Nanobody substitutions against a ribonuclease P protein

The target was the ribonuclease P protein component from the Bacteroidota/Chlorobiota group.

Target sequence: MKQYGLSAAERIKRKKDFELVYNKGYVLISPSKKLKAIYYAESQAEDPGVKTAYAVARKSGKAVWRNRIKRLMRESYRLNKSILTEPCNENKIKLLLVFASHTMNQTRNKKVKLNEVMPEVVELMKKVKDRLELK

Starting nanobody binder, numbered sequentially along the chain: EVQLVESGGGLVQPGGSLRLSCVGSGRINRLFIRGWYRQAPGQEPEFLARIRSFGSTKYADSVKGRFTISRDLAKSTVYLQMDYLKPEDTAVYYCNAGDGPDDREAWGQGTQVTVSS

Modelled complex:
Amino acid sequence: MKQYGLSAAERIKRKKDFELVYNKGYVLISPSKKLKAIYYAESQAEDPGVKTAYAVARKSGKAVWRNRIKRLMRESYRLNKSILTEPCNENKIKLLLVFASHTMNQTRNKKVKLNEVMPEVVELMKKVKDRLELK
Amino acid sequence: EVQLVESGGGLVQPGGSLRLSCVGSGRINRLFIRGWYRQAPGQEPEFLARIRSFGSTKYADSVKGRFTISRDLAKSTVYLQMDYLKPEDTAVYYCNAGDGPDDREAWGQGTQVTVSS
């Protein structure tokens, strides 16, 4: 059972998919403003489900710190992905979803743990779900 | 380009039934087919029924209980089942689609429904 797995097929890989998200996607900011989500959705998809990517601005910190933040966001999504994967699969929706840093940086957030990141990611996922439902 | 095609209209006697279909073609996956409107000559378009992306429905009071919206996700098709038709249901029926909060709505060419003896 891969209930909490995150395969390569669940990642945004194609240039055209990144272009769709960044050119036509919608932005949601977490309540603390530390993180944001950018998402794009298609109806009636032949390949329904959720594909994700994770971005942390280069200027926000050193590479090791940025990669840790990406891993924490990815882990937070992985453990909670059914919030979005179940409704998207059931309704033939393809969702492209980027989690990104917003105000979070290494100077103000030097030692970040999963229990600080996960609530932010989950709240963004719930906001995305609510916006999709209203379409 | 995205095209919406309504079909299933026609002439029916009062009390009869019709089932309309709205089929998307082209790159329809960019749009969410939302529902149905109608327009009689000299009138403003009237909302009839909507189906949202997670399947919830809404109906105008004028048709609630007589009309049923449904969809076939595999065929990219949205249906309007119209029962107990009345002469005042005579109009051109249109389906509609959009692609999100900043989207542009797409409309079909319409299908004529005439309810007459």

All structures and binding effects described here were computed, not measured.

In the first round, p.Arg52Thr/p.Asp102Met was predicted to make binding much weaker. In the starting binder, Arg52 in CDR2 lay against the target's terminal Lys135, and Asp102 in CDR3 hydrogen-bonded to target Tyr26. Threonine has less reach than arginine, and methionine lacks aspartate's hydrogen-bonding oxygens. The variant could not be placed reliably on the target, so neither explanation could be checked. The starting design remained the baseline.

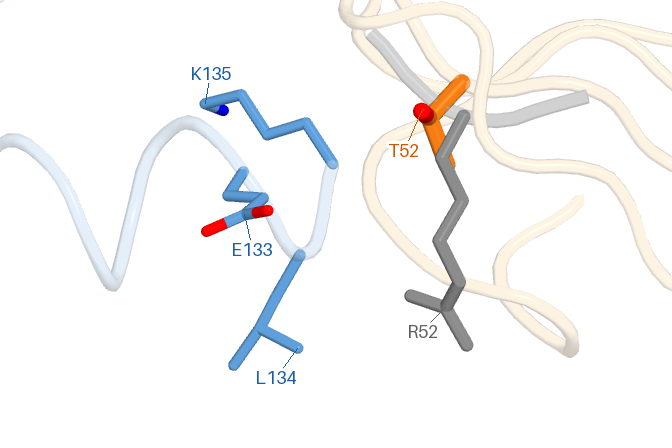
The p.Arg52Thr variant laid onto the earlier pose near target Glu133, Leu134 and Lys135, with the old side chain gray, the new one orange and target residues blue. Only one of the repeated predictions is pictured each time, with dashes for its possible hydrogen bonds; the text counts only contacts that most of the models share.

In silico, p.Leu31Ser/p.Phe54Tyr sharply lowered affinity. Binder Leu31 in CDR1 had bonded to target Ser43 through its backbone, which serine could also do in principle. Phe54 in CDR2 sat among target Pro87, Asn91, Ile93, Leu132 and Glu133, where an added hydroxyl may have been hard to accommodate. No dependable pose emerged, and the pair was dropped.

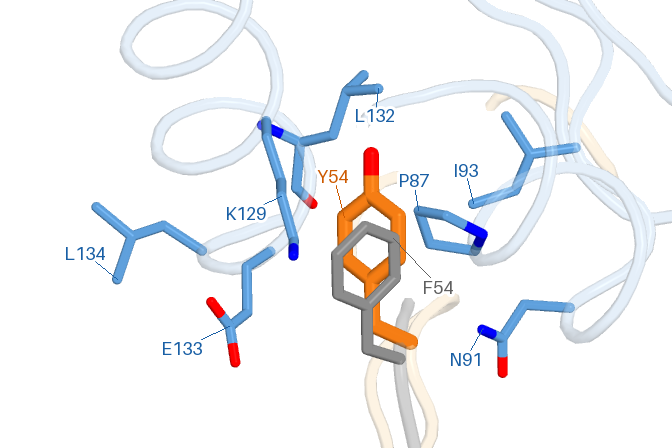
The p.Phe54Tyr variant laid onto the earlier pose, with target Pro87, Asn91, Ile93 and Leu132.

After p.Phe32Tyr/p.Asp102Tyr, the binder was expected to bind far more loosely. Its Phe32 in CDR1 had rested against target Ala41, Glu42, Ser43, Ile93 and Lys135, while its Asp102 bonded to target Tyr26. Both substitutions added bulk at occupied sites, so crowding was possible, but the modelled complex was too uncertain to show it. The baseline stood.

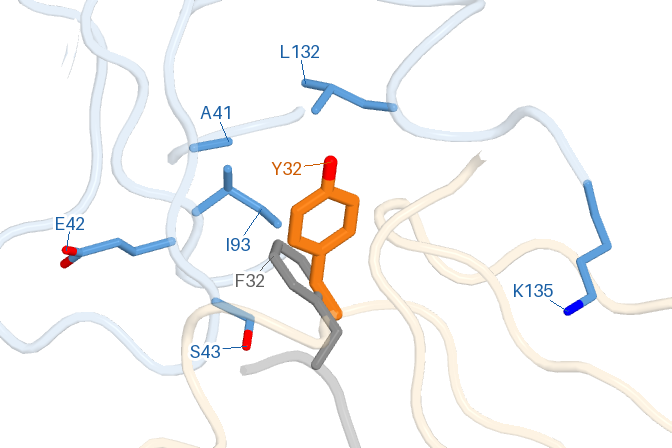
The p.Phe32Tyr substitution beside target Ala41, Glu42, Ser43, Ile93 and Lys135.

The pair p.Phe32His/p.Asp99Ile made predicted binding stronger. Of the old ring's partners, the binder's smaller, more polar His32 kept only target Lys135. In CDR3, Asp99 had grazed target Tyr26 and Lys135, and Ile99 made no consistent contact.

The informative change was nearby. Binder Arg30 left the like-charged target Lys24, formed a salt bridge with target Glu42 and made a backbone hydrogen bond with target Ser43, replacing those from binder Asn29 and Leu31. Trading repulsion for attraction plausibly explained the gain, though neither substitution could be credited alone. This variant became the baseline.

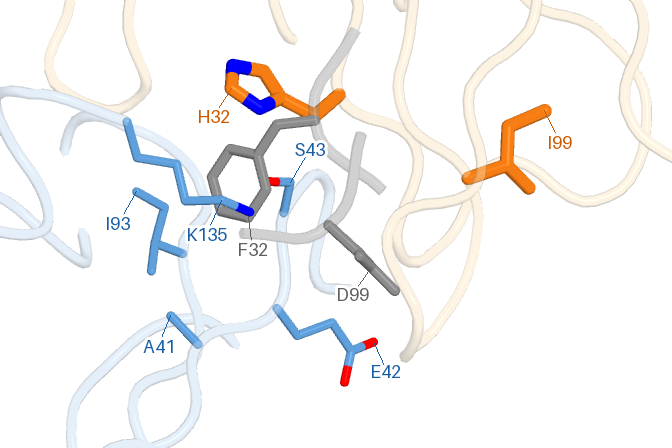
The p.Phe32His/p.Asp99Ile substitutions, with target Glu42, Ser43, Ile93 and Lys135.

In silico, p.Arg30Ile/p.His32Leu greatly reduced affinity. Isoleucine could not reproduce binder Arg30's salt bridge with target Glu42, and leucine replaced the polar ring beside target Lys135 with a purely hydrocarbon side chain. Both seemed poor matches for charged neighbors, although there was no trustworthy pose to confirm this. Neither was kept.

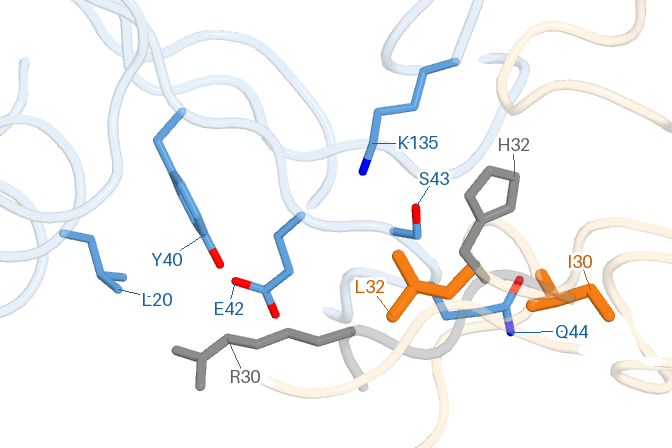
The p.Arg30Ile/p.His32Leu variant laid onto the earlier pose near target Glu42, Ser43 and Lys135.

After p.Arg52Gly/p.Ser53Ile, the binder was predicted to bind more tightly. Its Arg52 had lain along target Glu133, Leu134 and Lys135, bonding to the Leu134 backbone, and its Ser53 had bonded to the Lys135 backbone. Gly52 only brushed Glu133, but Ile53 settled against the hydrophobic target residues Ile93 and Leu132.

The backbones of binder Ile53, Phe54 and Ser56 now hydrogen-bonded to target Glu133, as did the Ser56 side chain, while framework Leu73 lost touch with target Lys92. Glycine may have let the loop reshape while isoleucine buried nonpolar surface. Both were carried into the new baseline.

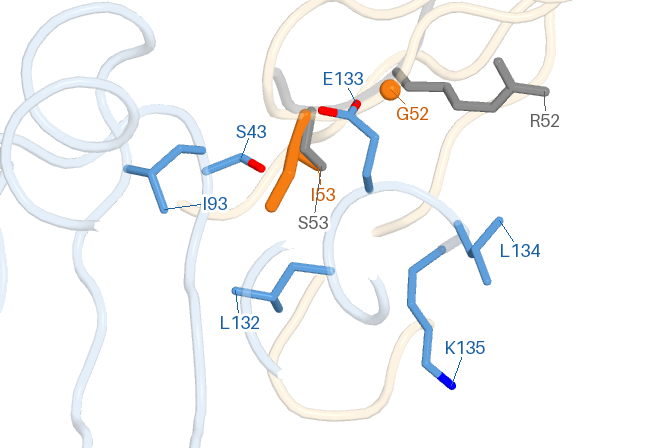
The p.Arg52Gly/p.Ser53Ile substitutions near target Ile93, Leu132, Glu133 and Lys135.

The pair p.Leu31Ala/p.Phe54Tyr made modelled binding much weaker and was discarded. Binder Leu31 only skimmed target Ser43 and Gln44, whereas Phe54 was enclosed by target Pro87, Cys88, Asn91, Ile93, Lys129, Leu132 and Glu133. As before with tyrosine here, no reliable pose was found. Burying a hydroxyl in that largely nonpolar pocket seemed the likelier cost, but position 31 had changed both times too.

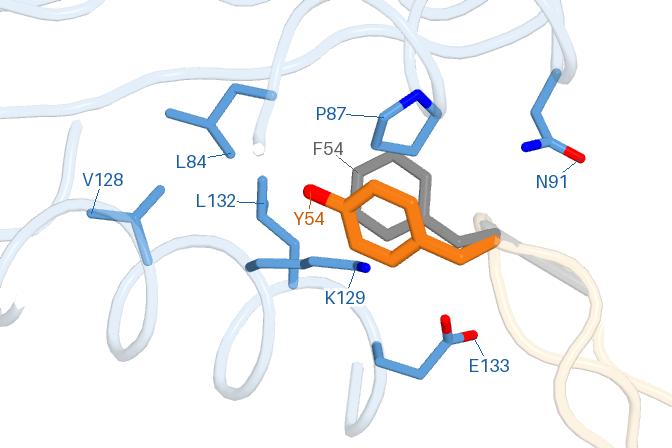
The p.Phe54Tyr variant laid onto the earlier pose among target Pro87, Asn91, Lys129, Leu132 and Glu133.

In silico, p.Leu31Phe/p.Gly55Thr lowered affinity steeply and was not adopted. Both binder positions had been peripheral, with Leu31 near target Ser43 and Gln44, and Gly55 near target Asn91 and Glu133. Those faint contacts did not explain why the variant could not be placed with confidence. Glycine permits backbone angles that branched threonine resists, so the CDR2 turn may have been strained.

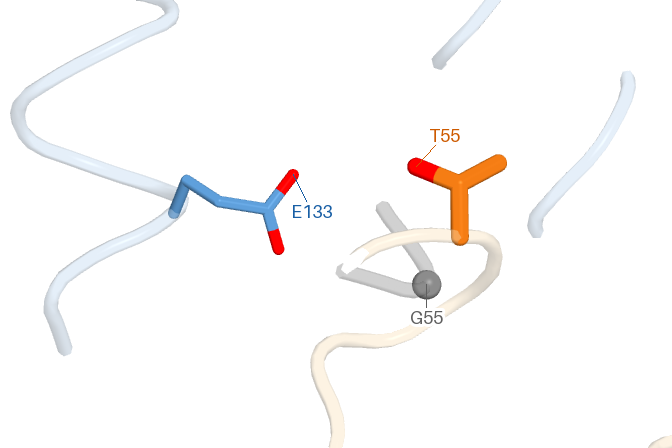
The p.Gly55Thr variant laid onto the earlier pose beside target Glu133.

After p.Ile28His/p.Phe54Lys, the binder was expected to hold the target far more loosely. Its Ile28 in CDR1 had hardly reached target Gln44. Lysine at binder position 54, however, would put a positive charge where a ring had met target Ile93 and Leu132, close to target Lys129. That seemed the greater liability, though no credible pose resulted. The baseline was unchanged.

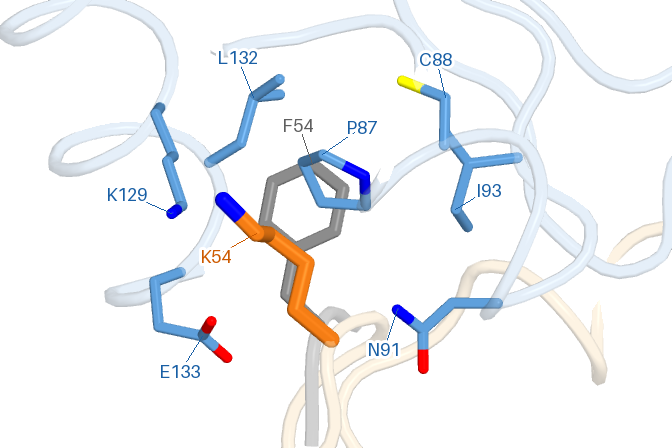
The p.Phe54Lys variant laid onto the earlier pose, with target Pro87, Ile93, Lys129 and Leu132.

The pair p.Asn29Glu/p.Pro101Trp made predicted binding much weaker. Binder Asn29 had grazed target Ser43 and Gln44, and Glu29 found no lasting partner. In CDR3, Pro101 had leaned on target Tyr40; Trp101 spread across Tyr26, Tyr40, Ala41, Leu132 and Lys135, with hydrogen bonds to Tyr26 and Ala41. But binder Arg30 lost its bonds to target Glu42 and Ser43 and again approached Lys24. A broader local contact apparently did not repay that disruption, and the pair was set aside.

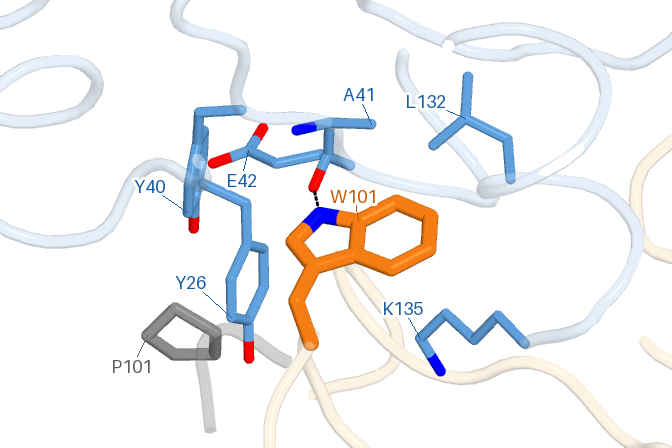
The p.Pro101Trp substitution, with the old binder laid onto the new pose near target Tyr26, Tyr40, Ala41 and Lys135.

In silico, p.Asn29Arg/p.Ile53Ala cut affinity substantially and was rejected. Binder Arg29 made only glancing contact with target Glu42. Ala53 still touched target Leu132 but lacked isoleucine's contact with Ile93 and its backbone bond to Glu133, suggesting an underfilled site. The salt bridges from binder Arg30 to target Glu42 and from binder Asp102 to target Lys24 also disappeared, so the loss could not be assigned to one place.

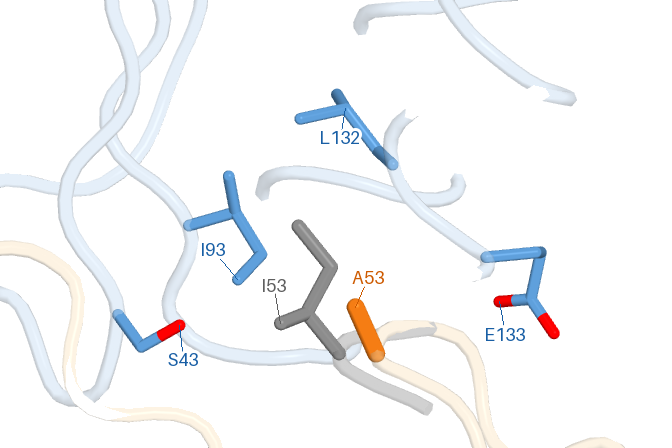
The p.Ile53Ala substitution beside target Ser43, Ile93, Leu132 and Glu133.

After p.Leu31Phe/p.Gly52Ala, the binder was predicted to bind much more loosely. Its Phe31 gained a backbone bond to target Ser43, while its Arg30 lost one. Ala52 pressed more closely on target Glu133 than glycine had, yet the backbone bonds from binder Ile53 and Phe54 to that residue vanished. Even a methyl group may have disturbed this loop conformation, though Phe31 could equally have been responsible. Neither went forward.

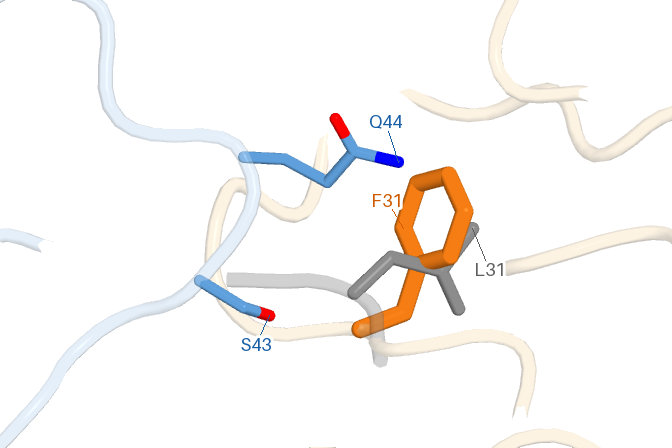
The p.Leu31Phe substitution near target Ser43 and Gln44.

The pair p.Gly52Tyr/p.Ser56Arg made computed binding far weaker. Binder Gly52 had lain just within reach of target Glu133, which Ser56 held through its backbone and hydroxyl. Arginine might seem a natural partner for glutamate, but two large side chains probably crowded an arrangement built on small ones. The variant had no convincing pose, and the baseline stayed.

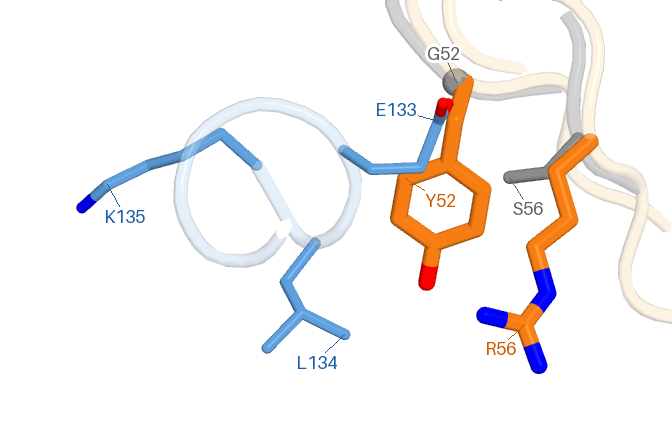
The p.Gly52Tyr/p.Ser56Arg variant laid onto the earlier pose near target Glu133, Leu134 and Lys135.

In silico, p.Arg50Met/p.Ile53Phe lowered affinity, though less severely than the preceding pair. In binder CDR2, Arg50 had skimmed the target's last residues, and Met50 rested on Leu134. Phe53 kept target Ile93 and Leu132 and reached Ala41 and Glu42, but the backbone bonds from binder positions 53, 54 and 56 to target Glu133 were lost. The ring seemed to suit the hydrophobic patch while displacing the loop. The pair was not retained.

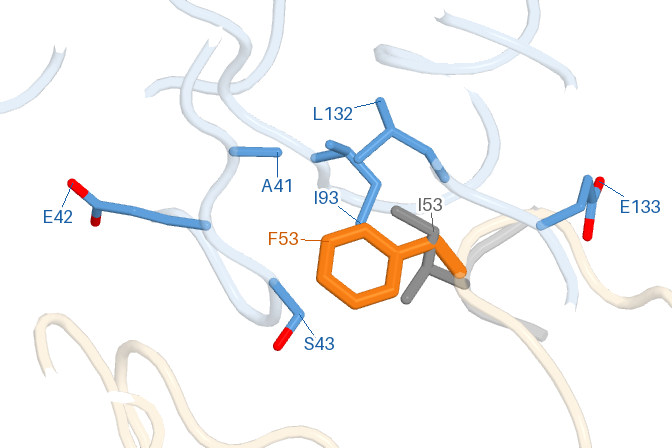
The p.Ile53Phe substitution with target Ala41, Glu42, Ile93, Leu132 and Glu133.

After p.Arg50Tyr/p.Phe54Gln, the binder was expected to bind far more weakly. Its Arg50 had contributed little direct contact, but glutamine put a polar amide in place of the ring nestled among target Pro87, Ile93 and Leu132. As with tyrosine and lysine there, no reliable pose emerged, consistent with a pocket that disfavors polar groups. The baseline was kept.

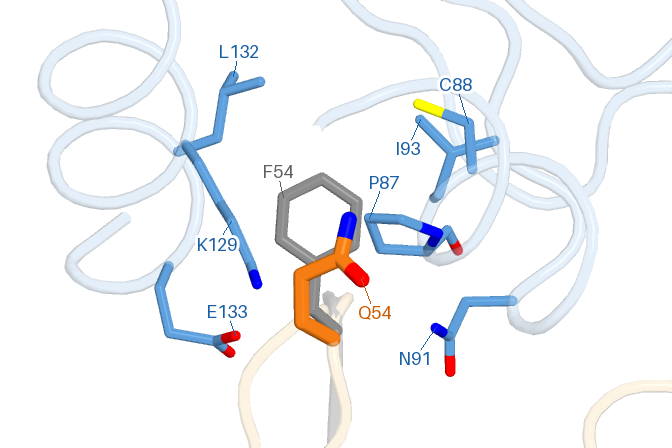
The p.Phe54Gln variant laid onto the earlier pose among target Pro87, Cys88, Ile93 and Leu132.

The pair p.Arg50Leu/p.Asp102Met made predicted binding much weaker and was dropped. Binder Leu50 had no persistent partner, and Met102 traded aspartate's salt bridge with target Lys24 for a slight touch on Tyr26. Binder Arg30 also lost its bonds to target Glu42 and Ser43 and moved near Lys24, while binder Ile53 lost its bond to target Glu133. Removing the acid may have upset the balance of charges along this edge.

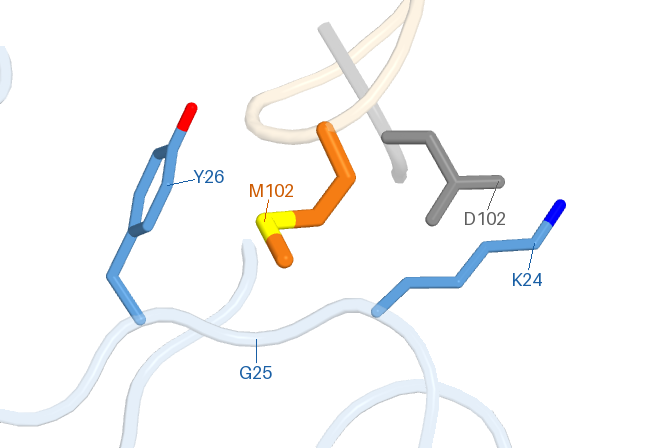
The p.Asp102Met substitution, with the old binder laid onto the new pose near target Lys24, Gly25 and Tyr26.

In silico, p.Pro101Arg/p.Asp102Thr greatly lowered affinity. Binder Arg101 exchanged proline's contact with target Tyr40 for hydrogen bonds to Tyr26 and the Lys24 backbone. Thr102 lost the salt bridge with target Lys24 and found no replacement. Adding positive charge while removing negative charge beside a lysine probably outweighed the new bonds. The baseline held.

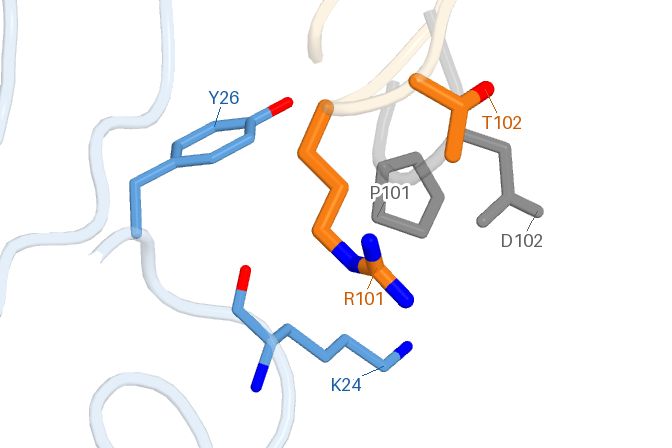
The p.Pro101Arg/p.Asp102Thr substitutions, with the old binder laid onto the new pose beside target Lys24 and Tyr26.

After p.Leu31Phe/p.Asp103Asn, the binder was predicted to bind much more loosely. Its Phe31 lay against target Gln44 and bonded through its backbone to Ser43. In CDR3, Asp103 had grazed target Tyr26, whereas Asn103 hydrogen-bonded to Lys135. However, the backbone bonds from binder Arg30 to target Ser43 and from binder Ile53 to target Glu133 were lost, as in the Phe31 variant with Ala52. The new contacts apparently did not compensate, and the pair was left out.

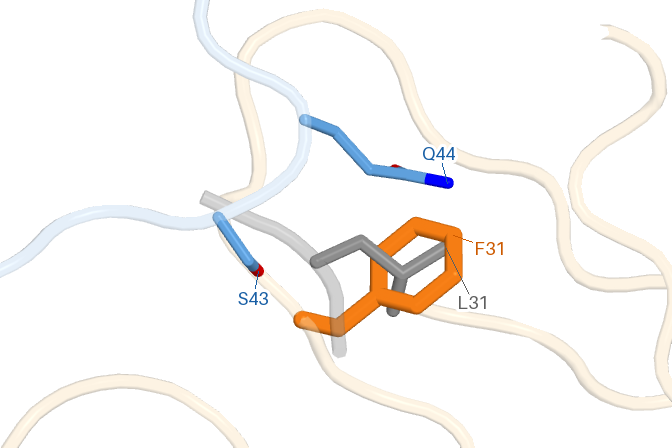
The p.Leu31Phe substitution alongside target Ser43 and Gln44.

The best design overall carried p.Phe32His/p.Arg52Gly/p.Ser53Ile/p.Asp99Ile. Its predicted binding was far better than that of the start, with moderate confidence in the modelled interface.

Final sequence: EVQLVESGGGLVQPGGSLRLSCVGSGRINRLHIRGWYRQAPGQEPEFLARIGIFGSTKYADSVKGRFTISRDLAKSTVYLQMDYLKPEDTAVYYCNAGIGPDDREAWGQGTQVTVSS

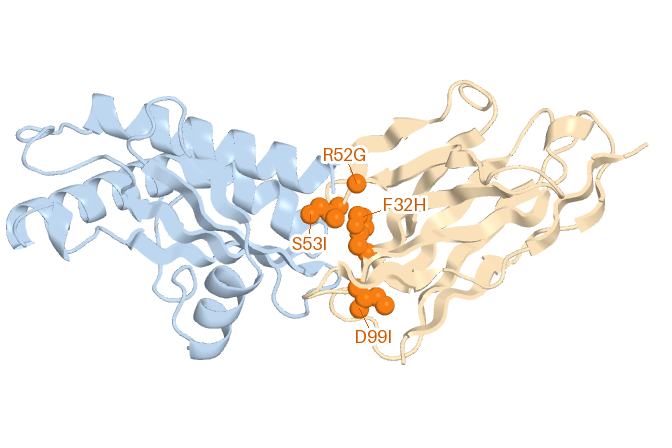
The whole final complex, with the target pale blue, the binder pale orange and side chains differing from the start as orange spheres.

Because substitutions always came in pairs, preferences at single positions remained inferences. The predictions favored a hydrophobic center, with binder Phe54 in the pocket lined by target Pro87, Cys88, Ile93 and Leu132, and a medium-sized aliphatic side chain, Ile53, against Ile93 and Leu132. They also favored small binder residues around these, namely Gly52, Gly55 and Ser56, in a loop that hydrogen-bonded to target Glu133. Framework Arg71 and Leu73, never varied, contacted target Asn91.

At the edges, the predictions favored complementary charges, with binder Arg30 facing target Glu42 and binder Asp102 facing target Lys24. Compact Pro101 suited target Tyr40, and binder His32 with Ile99 accompanied the favorable Arg30 arrangement. The changes to avoid were polar groups at binder position 54, added bulk in the CDR2 turn, loss of either salt bridge, and new contacts gained at the expense of the binder's backbone bonds to target Ser43 and Glu133.